# A minibinder against a bacterial ABC transporter domain

A phenylalanine in one of the target's loops is the landmark of this site, offering an aromatic ring for a binder to pack around. The target is a bacterial ABC transporter domain-containing protein, and the binder is a three-helix design of 66 residues. All structures and binding changes described here are computed, not measured.

Target sequence: MQIKVENVTKKIGQAMVLNQINMELESGTIYGLKGKNGSGKTMLMRMVCGLILPTHGRIMIDGKILGKDFSFPPNAGALIETPGFLGGYSGFDNLKMLTDIQQKVDDTAIAEALRKVGLDPEEKKKYKKYSLGMKQKLGIAAAIVEDPELIVLDEPTNALDEGSVERLRKILLEFKEKGALILLSSHDTEELKYLSDVIFYMENGCLKEIKETVS

Starting binder: MIEKIVKRFLDLIREDLGIEITEEAAEAFQEALEKMIKNGEGSAGILIQEFIREMQEVKEEEKAKQ

This is the structural model for those sequences.
Amino acid sequence: MQIKVENVTKKIGQAMVLNQINMELESGTIYGLKGKNGSGKTMLMRMVCGLILPTHGRIMIDGKILGKDFSFPPNAGALIETPGFLGGYSGFDNLKMLTDIQQKVDDTAIAEALRKVGLDPEEKKKYKKYSLGMKQKLGIAAAIVEDPELIVLDEPTNALDEGSVERLRKILLEFKEKGALILLSSHDTEELKYLSDVIFYMENGCLKEIKETVS
Amino acid sequence: MIEKIVKRFLDLIREDLGIEITEEAAEAFQEALEKMIKNGEGSAGILIQEFIREMQEVKEEEKAKQ
């Protein structure tokens, strides 16, 4: 999978949220977006997921224009902003609701995704009773449960302890080895260096710098 | 049938959140999901989570008015 972000600009009302963004992303690599809240990270991630169109420019996936030649990236998982789950249901049941629509995976895959993030597949507690850390873990589980080729994670380390961040790193390396394209964001440079192969530095809707994390 | 699946899912959201879902929102969600399923492209989980998040915002707006 290759994603090309070409001259992407986004205006909302009078605000220039993104200004002429250019990026090239490829399978088998973990990319980090570094920036403060309001830098444009979340908007760019929503665009890569097909949830919103650019005002100008385009995003291409394997030579096809997203929002013109097709509406949504194939075989993708995402955690963007606050996780969208139903408070009256367990973590397992929330994931089941998601996986039942396309039926790409079964209950075994749901249990495995939950174990990978450090949640108990047999937990009866309802989502509304989850700690912030548990809610974040369920969001990560939802993003990986269908074995996607594209993974987009907005601030995935939020509310996670060090052990859970290490667990997340192992998950990301597994998917990278399988050839997944991974895009994640953070305001914390050291965490991005720990998790990512390449970091895009964003400020005020602009791409300022690109750095590889290995030396 | 896709319509039955969407209706059941909307009913789950209505009951869990205790909100009304406008015909416009329900139709937009159904159209997006049908297009994705029929074309064999995209990821339904992303759309579902986005829709739930939008409906949670509707619930919070209704609470603020009370």

In the starting model, binder Met36 and Leu47 meet that ring, the target's Phe72. The binder's third helix also covers target Leu51, Ala76 to Ala78, Gly84 to Leu86, Leu98 and Ile101, while its first helix reaches target Leu86 to Tyr89 and Met97. All mutations are in the binder, and each variant is compared with its parent, the best design up to that point.

## The hydrophobic face

In silico, the affinity of the I5N, M36Q variant is on par with the parent's. In helix 1, binder Ile5 only grazes target Ile101, whereas Asn5 packs against it and hydrogen bonds to the backbone there and at Asp100. In helix 2, Gln36 keeps methionine's contact with target Phe72 and adds a bond to its backbone. Binder Glu50 loses its salt bridge to target Arg46, so gains and losses may cancel. The parent stays.

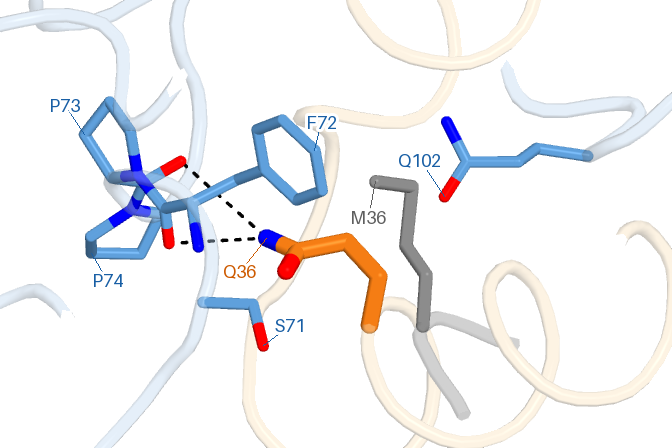
M36Q beside target Ser71 to Pro74 and Gln102, with the old side chain gray, the new one orange and target residues blue. Only one of the repeated predictions is pictured each time, with dashes for its possible hydrogen bonds; the text goes by what most predictions agree on, which may be fewer bonds.

If the binder takes on I37V and I46L, its engagement with the target is predicted to be preserved. Binder position 37 hardly reaches target Ile101 with either side chain. In helix 3, Leu46 keeps target Ala78 and finds Cys49, but gives up isoleucine's contacts with Leu51, Ala76 and Gly77. The differently branched hydrophobe seems tolerated here, but neither mutation is kept.

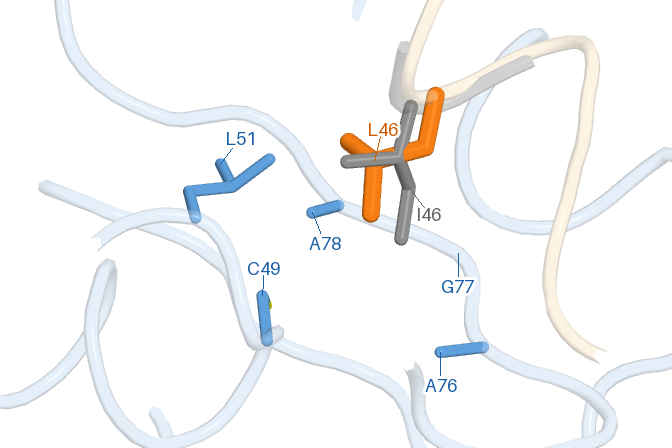
I46L with target Cys49, Leu51 and Ala76 to Ala78.

The computed verdict on I37L with I52P is strongly destabilizing for binding. No reliable bound arrangement emerges. Binder Ile37 contributes little contact in the parent, but Ile52 covers target Gly84, Phe85 and Leu86. Proline lacks a backbone NH and could distort helix 3 at this spot, making it the likelier culprit.

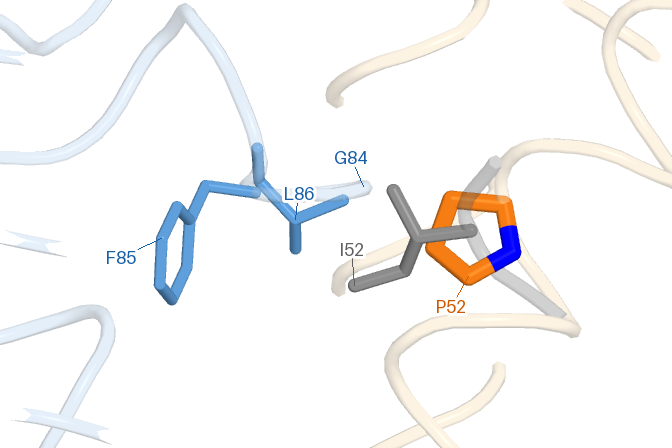
I52P with target Gly84, Phe85 and Leu86.

The sequence containing L47D and Q56P is predicted to bind far more loosely, and its placement is also uncertain. Aspartate puts a charge where binder Leu47 lies against target Phe72. Proline removes the side chain with which binder Gln56 bonds to the target's Phe85 backbone, and may strain helix 3. Either could be enough.

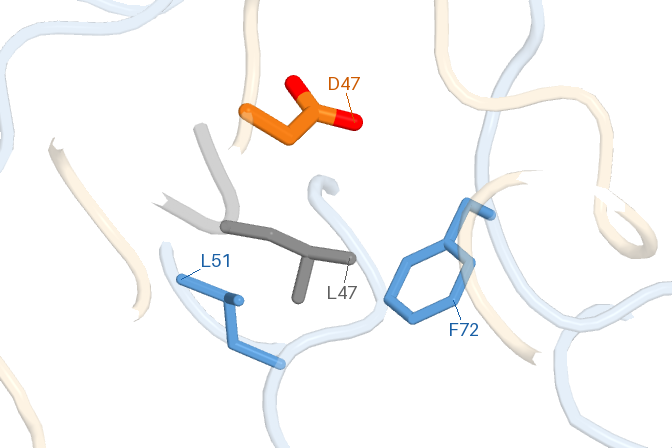
L47D, laid onto the parent's pose, with target Leu51 and Phe72.

Against the parent, the I46M, Q49W, R53Q variant loses heavily on predicted affinity and has no dependable pose. It alters binder Ile46 at the target's Ala76 to Ala78 strand, Gln49 against target Phe85 and Leu98, and Arg53, which pairs with target Glu81. Tryptophan may be too bulky, but the effects cannot be separated.

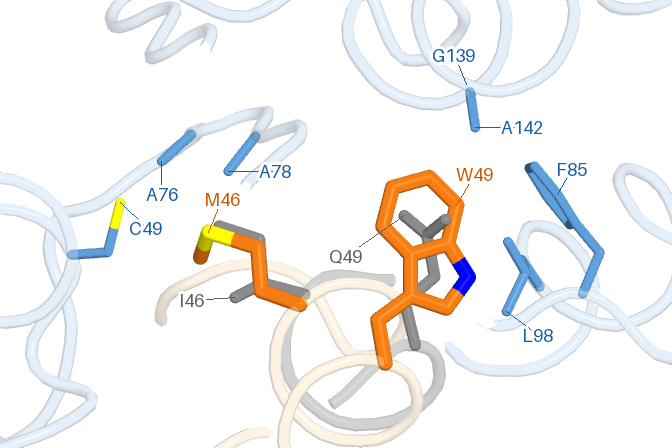
Q49W and I46M with target Cys49, Ala76, Ala78, Phe85, Leu98, Gly139 and Ala142.

Carrying I5N and I48G, the binder is predicted to bind better than the parent. Binder Asn5 again bonds to the backbone of target Asp100 and Ile101. Gly48 gives up most of isoleucine's packing on target Leu98 and Ile101, yet binder Phe9 now reaches Leu98, while Leu12 and Leu17 gain target Tyr89 and Leu86. Removing bulk may let helix 1 settle, although those last gains also appear with I5N and M36Q. This variant becomes the parent.

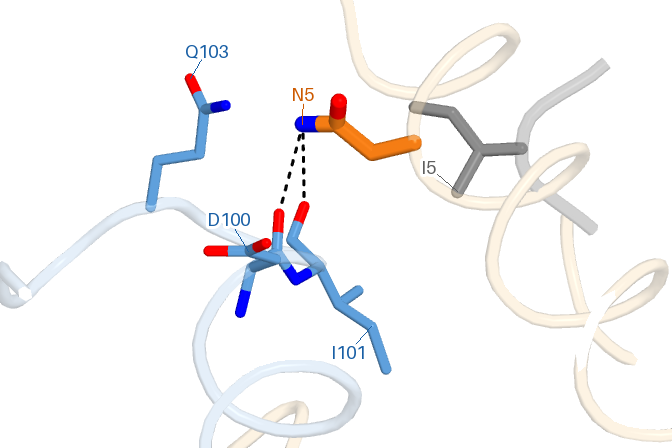
I5N with target Asp100, Ile101 and Gln103.

## The connecting loop and the flanking helices

In silico, affinity declines sharply with G42D and I52N. In the loop before helix 3, binder Gly42 makes a backbone bond to target Pro73; Asp42 instead touches Asn75 and Lys104, bonding to the latter through its own backbone. Binder Asn52 bonds to the target's Gly84 backbone but no longer packs on Phe85. A polar amide is plausibly a poor substitute for isoleucine on this nonpolar patch.

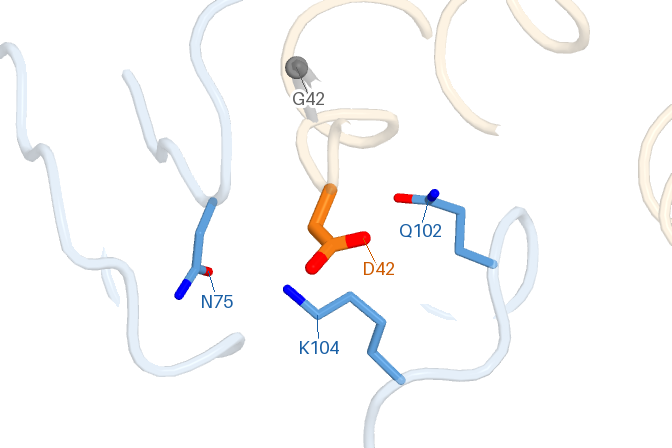
G42D, with the old binder laid onto the new pose, beside target Asn75, Gln102 and Lys104.

With L12K, E41Q and S43V, modelled engagement is impaired. Binder Lys12 still packs on target Tyr89 and Met97, but brings a charge and loses the backbone bond to Tyr89. Gln41 retains target Phe72 while losing Phe70 and Ser71. Val43 exchanges serine's bond to the target's Ala76 backbone for packing on Phe72 and Ala76. Neighbouring binder residues 42 and 44 lose backbone bonds too, so the cost may be shared.

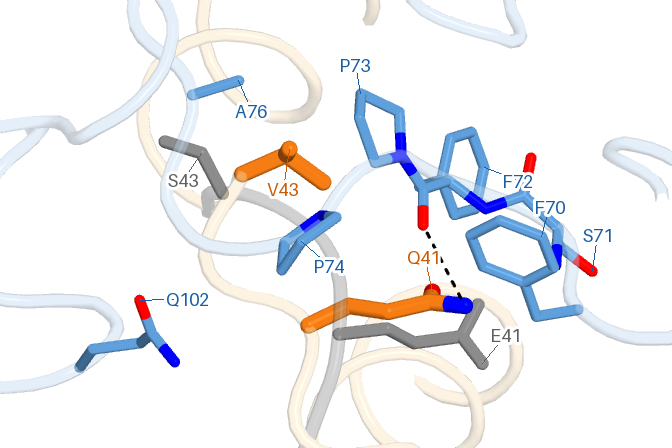
E41Q and S43V with target Phe70 to Pro74, Ala76 and Gln102.

The combination D16Y, I46L and I52V is computed to destabilize binding. Binder Asp16 bonds to the backbone of target Gly87 and Gly88; tyrosine packs along this loop but loses the Gly87 bond. Leu46 retains only target Ala78, and the shorter Val52 only Gly84. Thinner packing along helix 3 probably contributes.

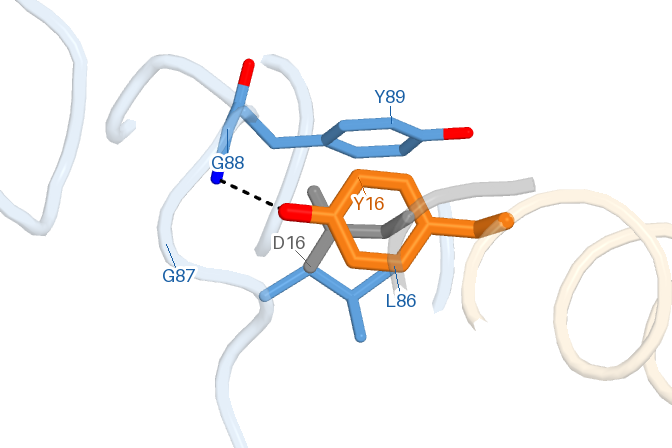
D16Y with target Leu86, Gly87, Gly88 and Tyr89.

The sequence containing F9I and I52Y is expected to bind much more loosely. Binder Phe9 spans target Met97, Leu98 and Ile101, while isoleucine reaches only Ile101. Tyr52 keeps target Gly84 but trades Phe85 and Leu86 for Leu98, and binder Gln49 loses its hold on Gly84. Side-chain shape seems to matter as much as hydrophobicity.

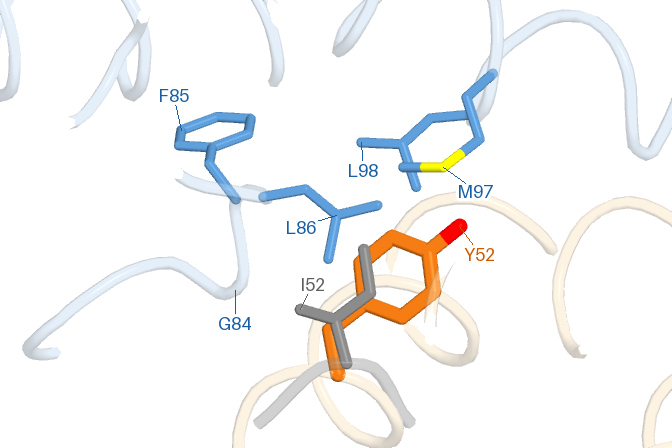
I52Y with target Gly84 to Leu86, Met97 and Leu98.

The F9Y, G40A, A44L variant loses badly to the parent on predicted affinity. Binder Tyr9 and Leu44 keep their predecessors' packing partners, including target Ile101, though position 44 loses its backbone bond to Gln102. Ala40 loses glycine's faint contact with target Pro74, and binder Gln49 its bond to Gly84. These modest changes do not readily explain so large a drop; a buried hydroxyl, crowding or a stiffer loop are all possible.

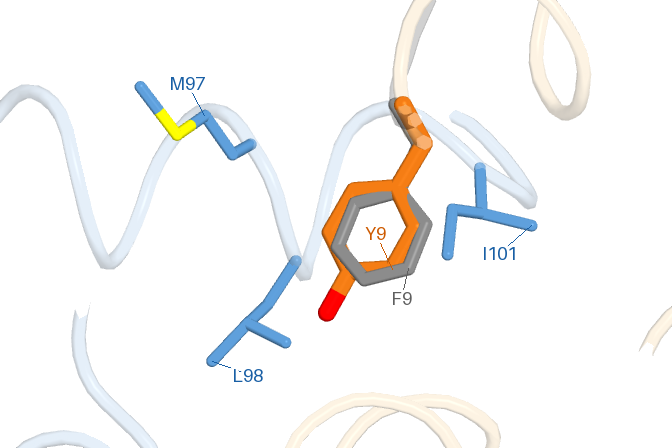
F9Y with target Met97, Leu98 and Ile101.

Carrying D16E and M36R, the binder is modelled as binding worse than the parent. Binder Glu16 preserves the charge and the packing on target Leu86 and Tyr89 but, like tyrosine, misses the Gly87 backbone. Aspartate's short reach may suit this loop. Arg36 still touches target Phe72, now with a charged side chain that could also carry a cost.

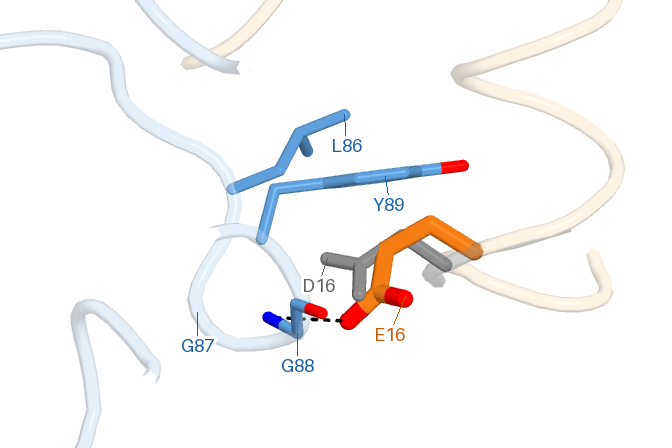
D16E with target Leu86, Gly87, Gly88 and Tyr89.

## Around the target's Phe72 loop

In silico, the affinity of the L12P, G42N, S43V variant improves over the parent's. Binder Pro12 keeps packing on target Tyr89 and Met97 without the backbone bond to Tyr89. Asn42 shifts the loop's backbone pairing from target Pro73 to Pro74 and Ala76, and its amide bonds to Glu146. Val43 replaces serine's hydrogen bond with packing on target Phe72, Pro73 and Ala76. A better-seated loop is a reasonable explanation, though S43V also occurs in an earlier losing variant. All three mutations carry forward.

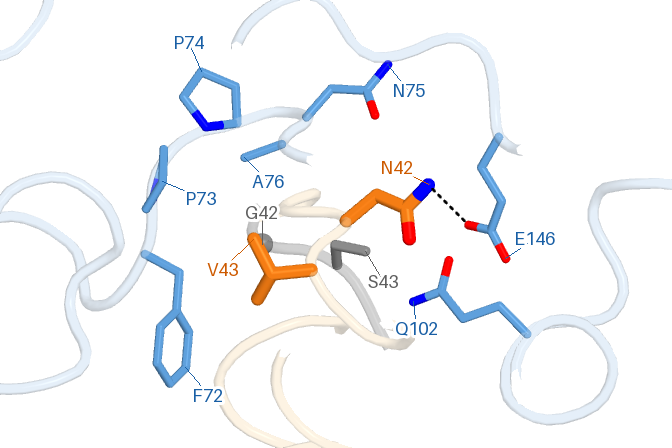
G42N and S43V with target Phe72 to Ala76, Gln102 and Glu146.

If the binder takes on L17I and L47I, predicted engagement is impaired. Binder Ile17 still meets target Leu86, and Ile47 still meets Phe72. Nearby, however, binder Asn42 loses target Glu146 and Val43 loses Pro73. Branching closer to the helix backbone may nudge the loop out of place.

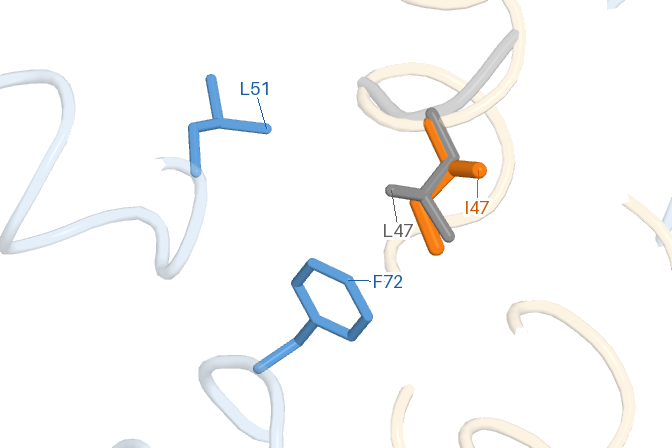
L47I with target Leu51 and Phe72.

The computed effect of P12L, N42G and G48I, all returns to starting residues, is strongly destabilizing for binding. Binder Leu12 has the same packing partners as proline. Gly42 keeps the backbone bond to target Ala76 but loses Pro74 and Glu146. Ile48 regains target Leu98 and Ile101, while binder Phe9 and Ala44 lose those residues respectively, and Gln49 loses its Gly84 bond. Bulk at position 48 may compete with neighbours for the same surface.

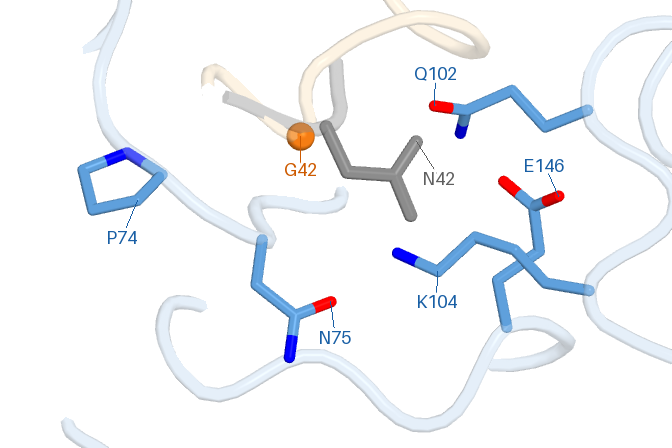
N42G with target Pro74, Asn75, Gln102, Lys104 and Glu146.

The sequence containing E41A, G45V and R53K is predicted to bind more tightly. Binder Ala41 keeps only target Pro74, shedding glutamate's contacts with Ser71 and Phe72, while binder Asn39 picks up the Ser71 backbone. Where Gly45 merely brushes target Leu98, valine packs on Leu98, Ala142 and Glu146, apparently filling spare room. Lys53 gives up the salt bridge to target Glu81, keeps the bond to the Thr82 backbone and adds one at Ile80; it remains near the like charge of target Arg46. The set becomes the parent, with no single mutation isolated as the cause.

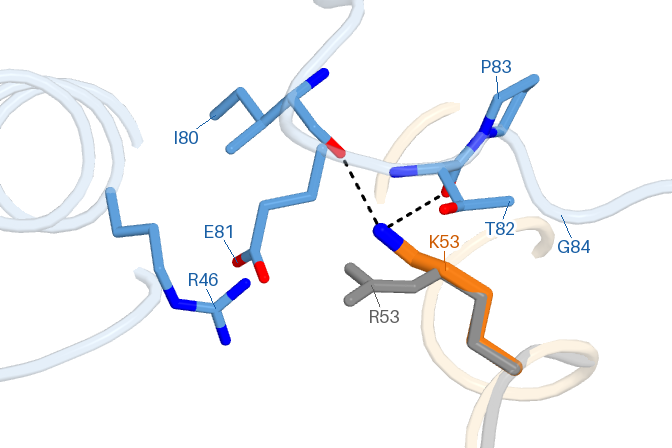
R53K with target Arg46 and Ile80 to Gly84.

## The rim of the interface

Against the parent, the R8Y, F29L variant ties on predicted affinity. Binder Tyr8 loses arginine's bond to the target's Asp100 backbone, and Leu29 loses phenylalanine's marginal touch on Ile101, which binder Ile2 now contacts. These edge interactions appear dispensable, and the parent stays.

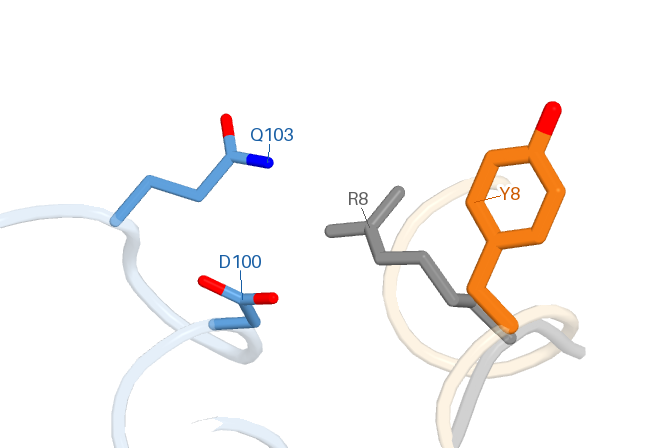
R8Y with target Asp100 and Gln103.

Carrying I2L and K63D, the binder is expected to bind like the parent. Neither position, at opposite ends of the binder, holds a steady target contact before or after, which probably explains why even a charge reversal passes unnoticed. Neither mutation is kept.

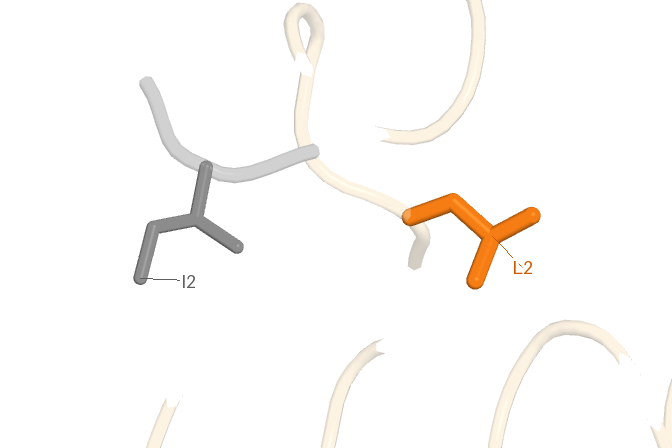
I2L, with the old binder laid onto the new pose and no target residue close enough to be drawn.

## What the site asks of a binder

The best design overall carries I5N, L12P, E41A, G42N, S43V, G45V, I48G and R53K. It is predicted to bind far better than the start, with a confidently modelled interface.

Final binder: MIEKNVKRFLDPIREDLGIEITEEAAEAFQEALEKMIKNGANVAVILGQEFIKEMQEVKEEEKAKQ

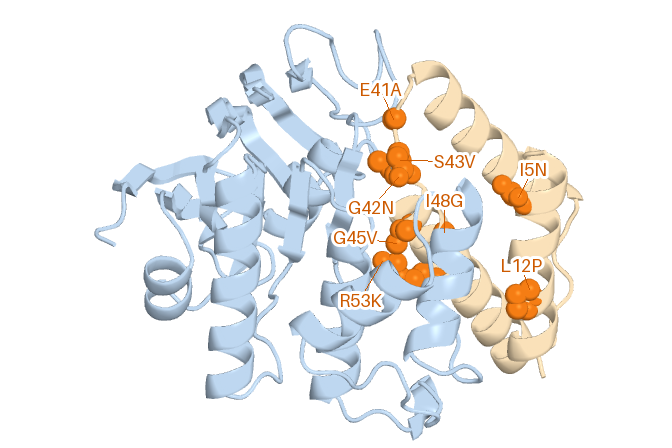
The final complex, with the target pale blue, the binder pale orange and side chains that differ from the start as orange spheres.

The predictions favor closely fitted hydrophobes, although mutations always come in groups, so preferences at individual positions are inferred. Binder Phe9 covers target Met97, Leu98 and Ile101, and Ile52 covers Gly84 to Leu86; every variant replacing either is predicted to lose. Binder Met36, Val43 and Leu47 surround target Phe72, and Ile46 lies on the Ala76 to Ala78 strand. Near target Leu98, the favored arrangement is valine at binder position 45 and glycine at 48.

The favored polar side chains mostly address the target's backbone: binder Asp16 at Gly87 and Gly88, Gln49 at Gly84, Lys53 at Ile80 and Thr82, and Gln56 at Phe85. Binder Asn42 ties the connecting loop to target Pro74, Ala76 and Glu146, and Glu50 pairs with target Arg46.

The predictions argue against proline in helix 3, charges facing target Phe72, longer side chains at binder position 16, and added bulk at 44, 48 or 49. Binder positions 2, 8, 29 and 63 appear to leave the most freedom.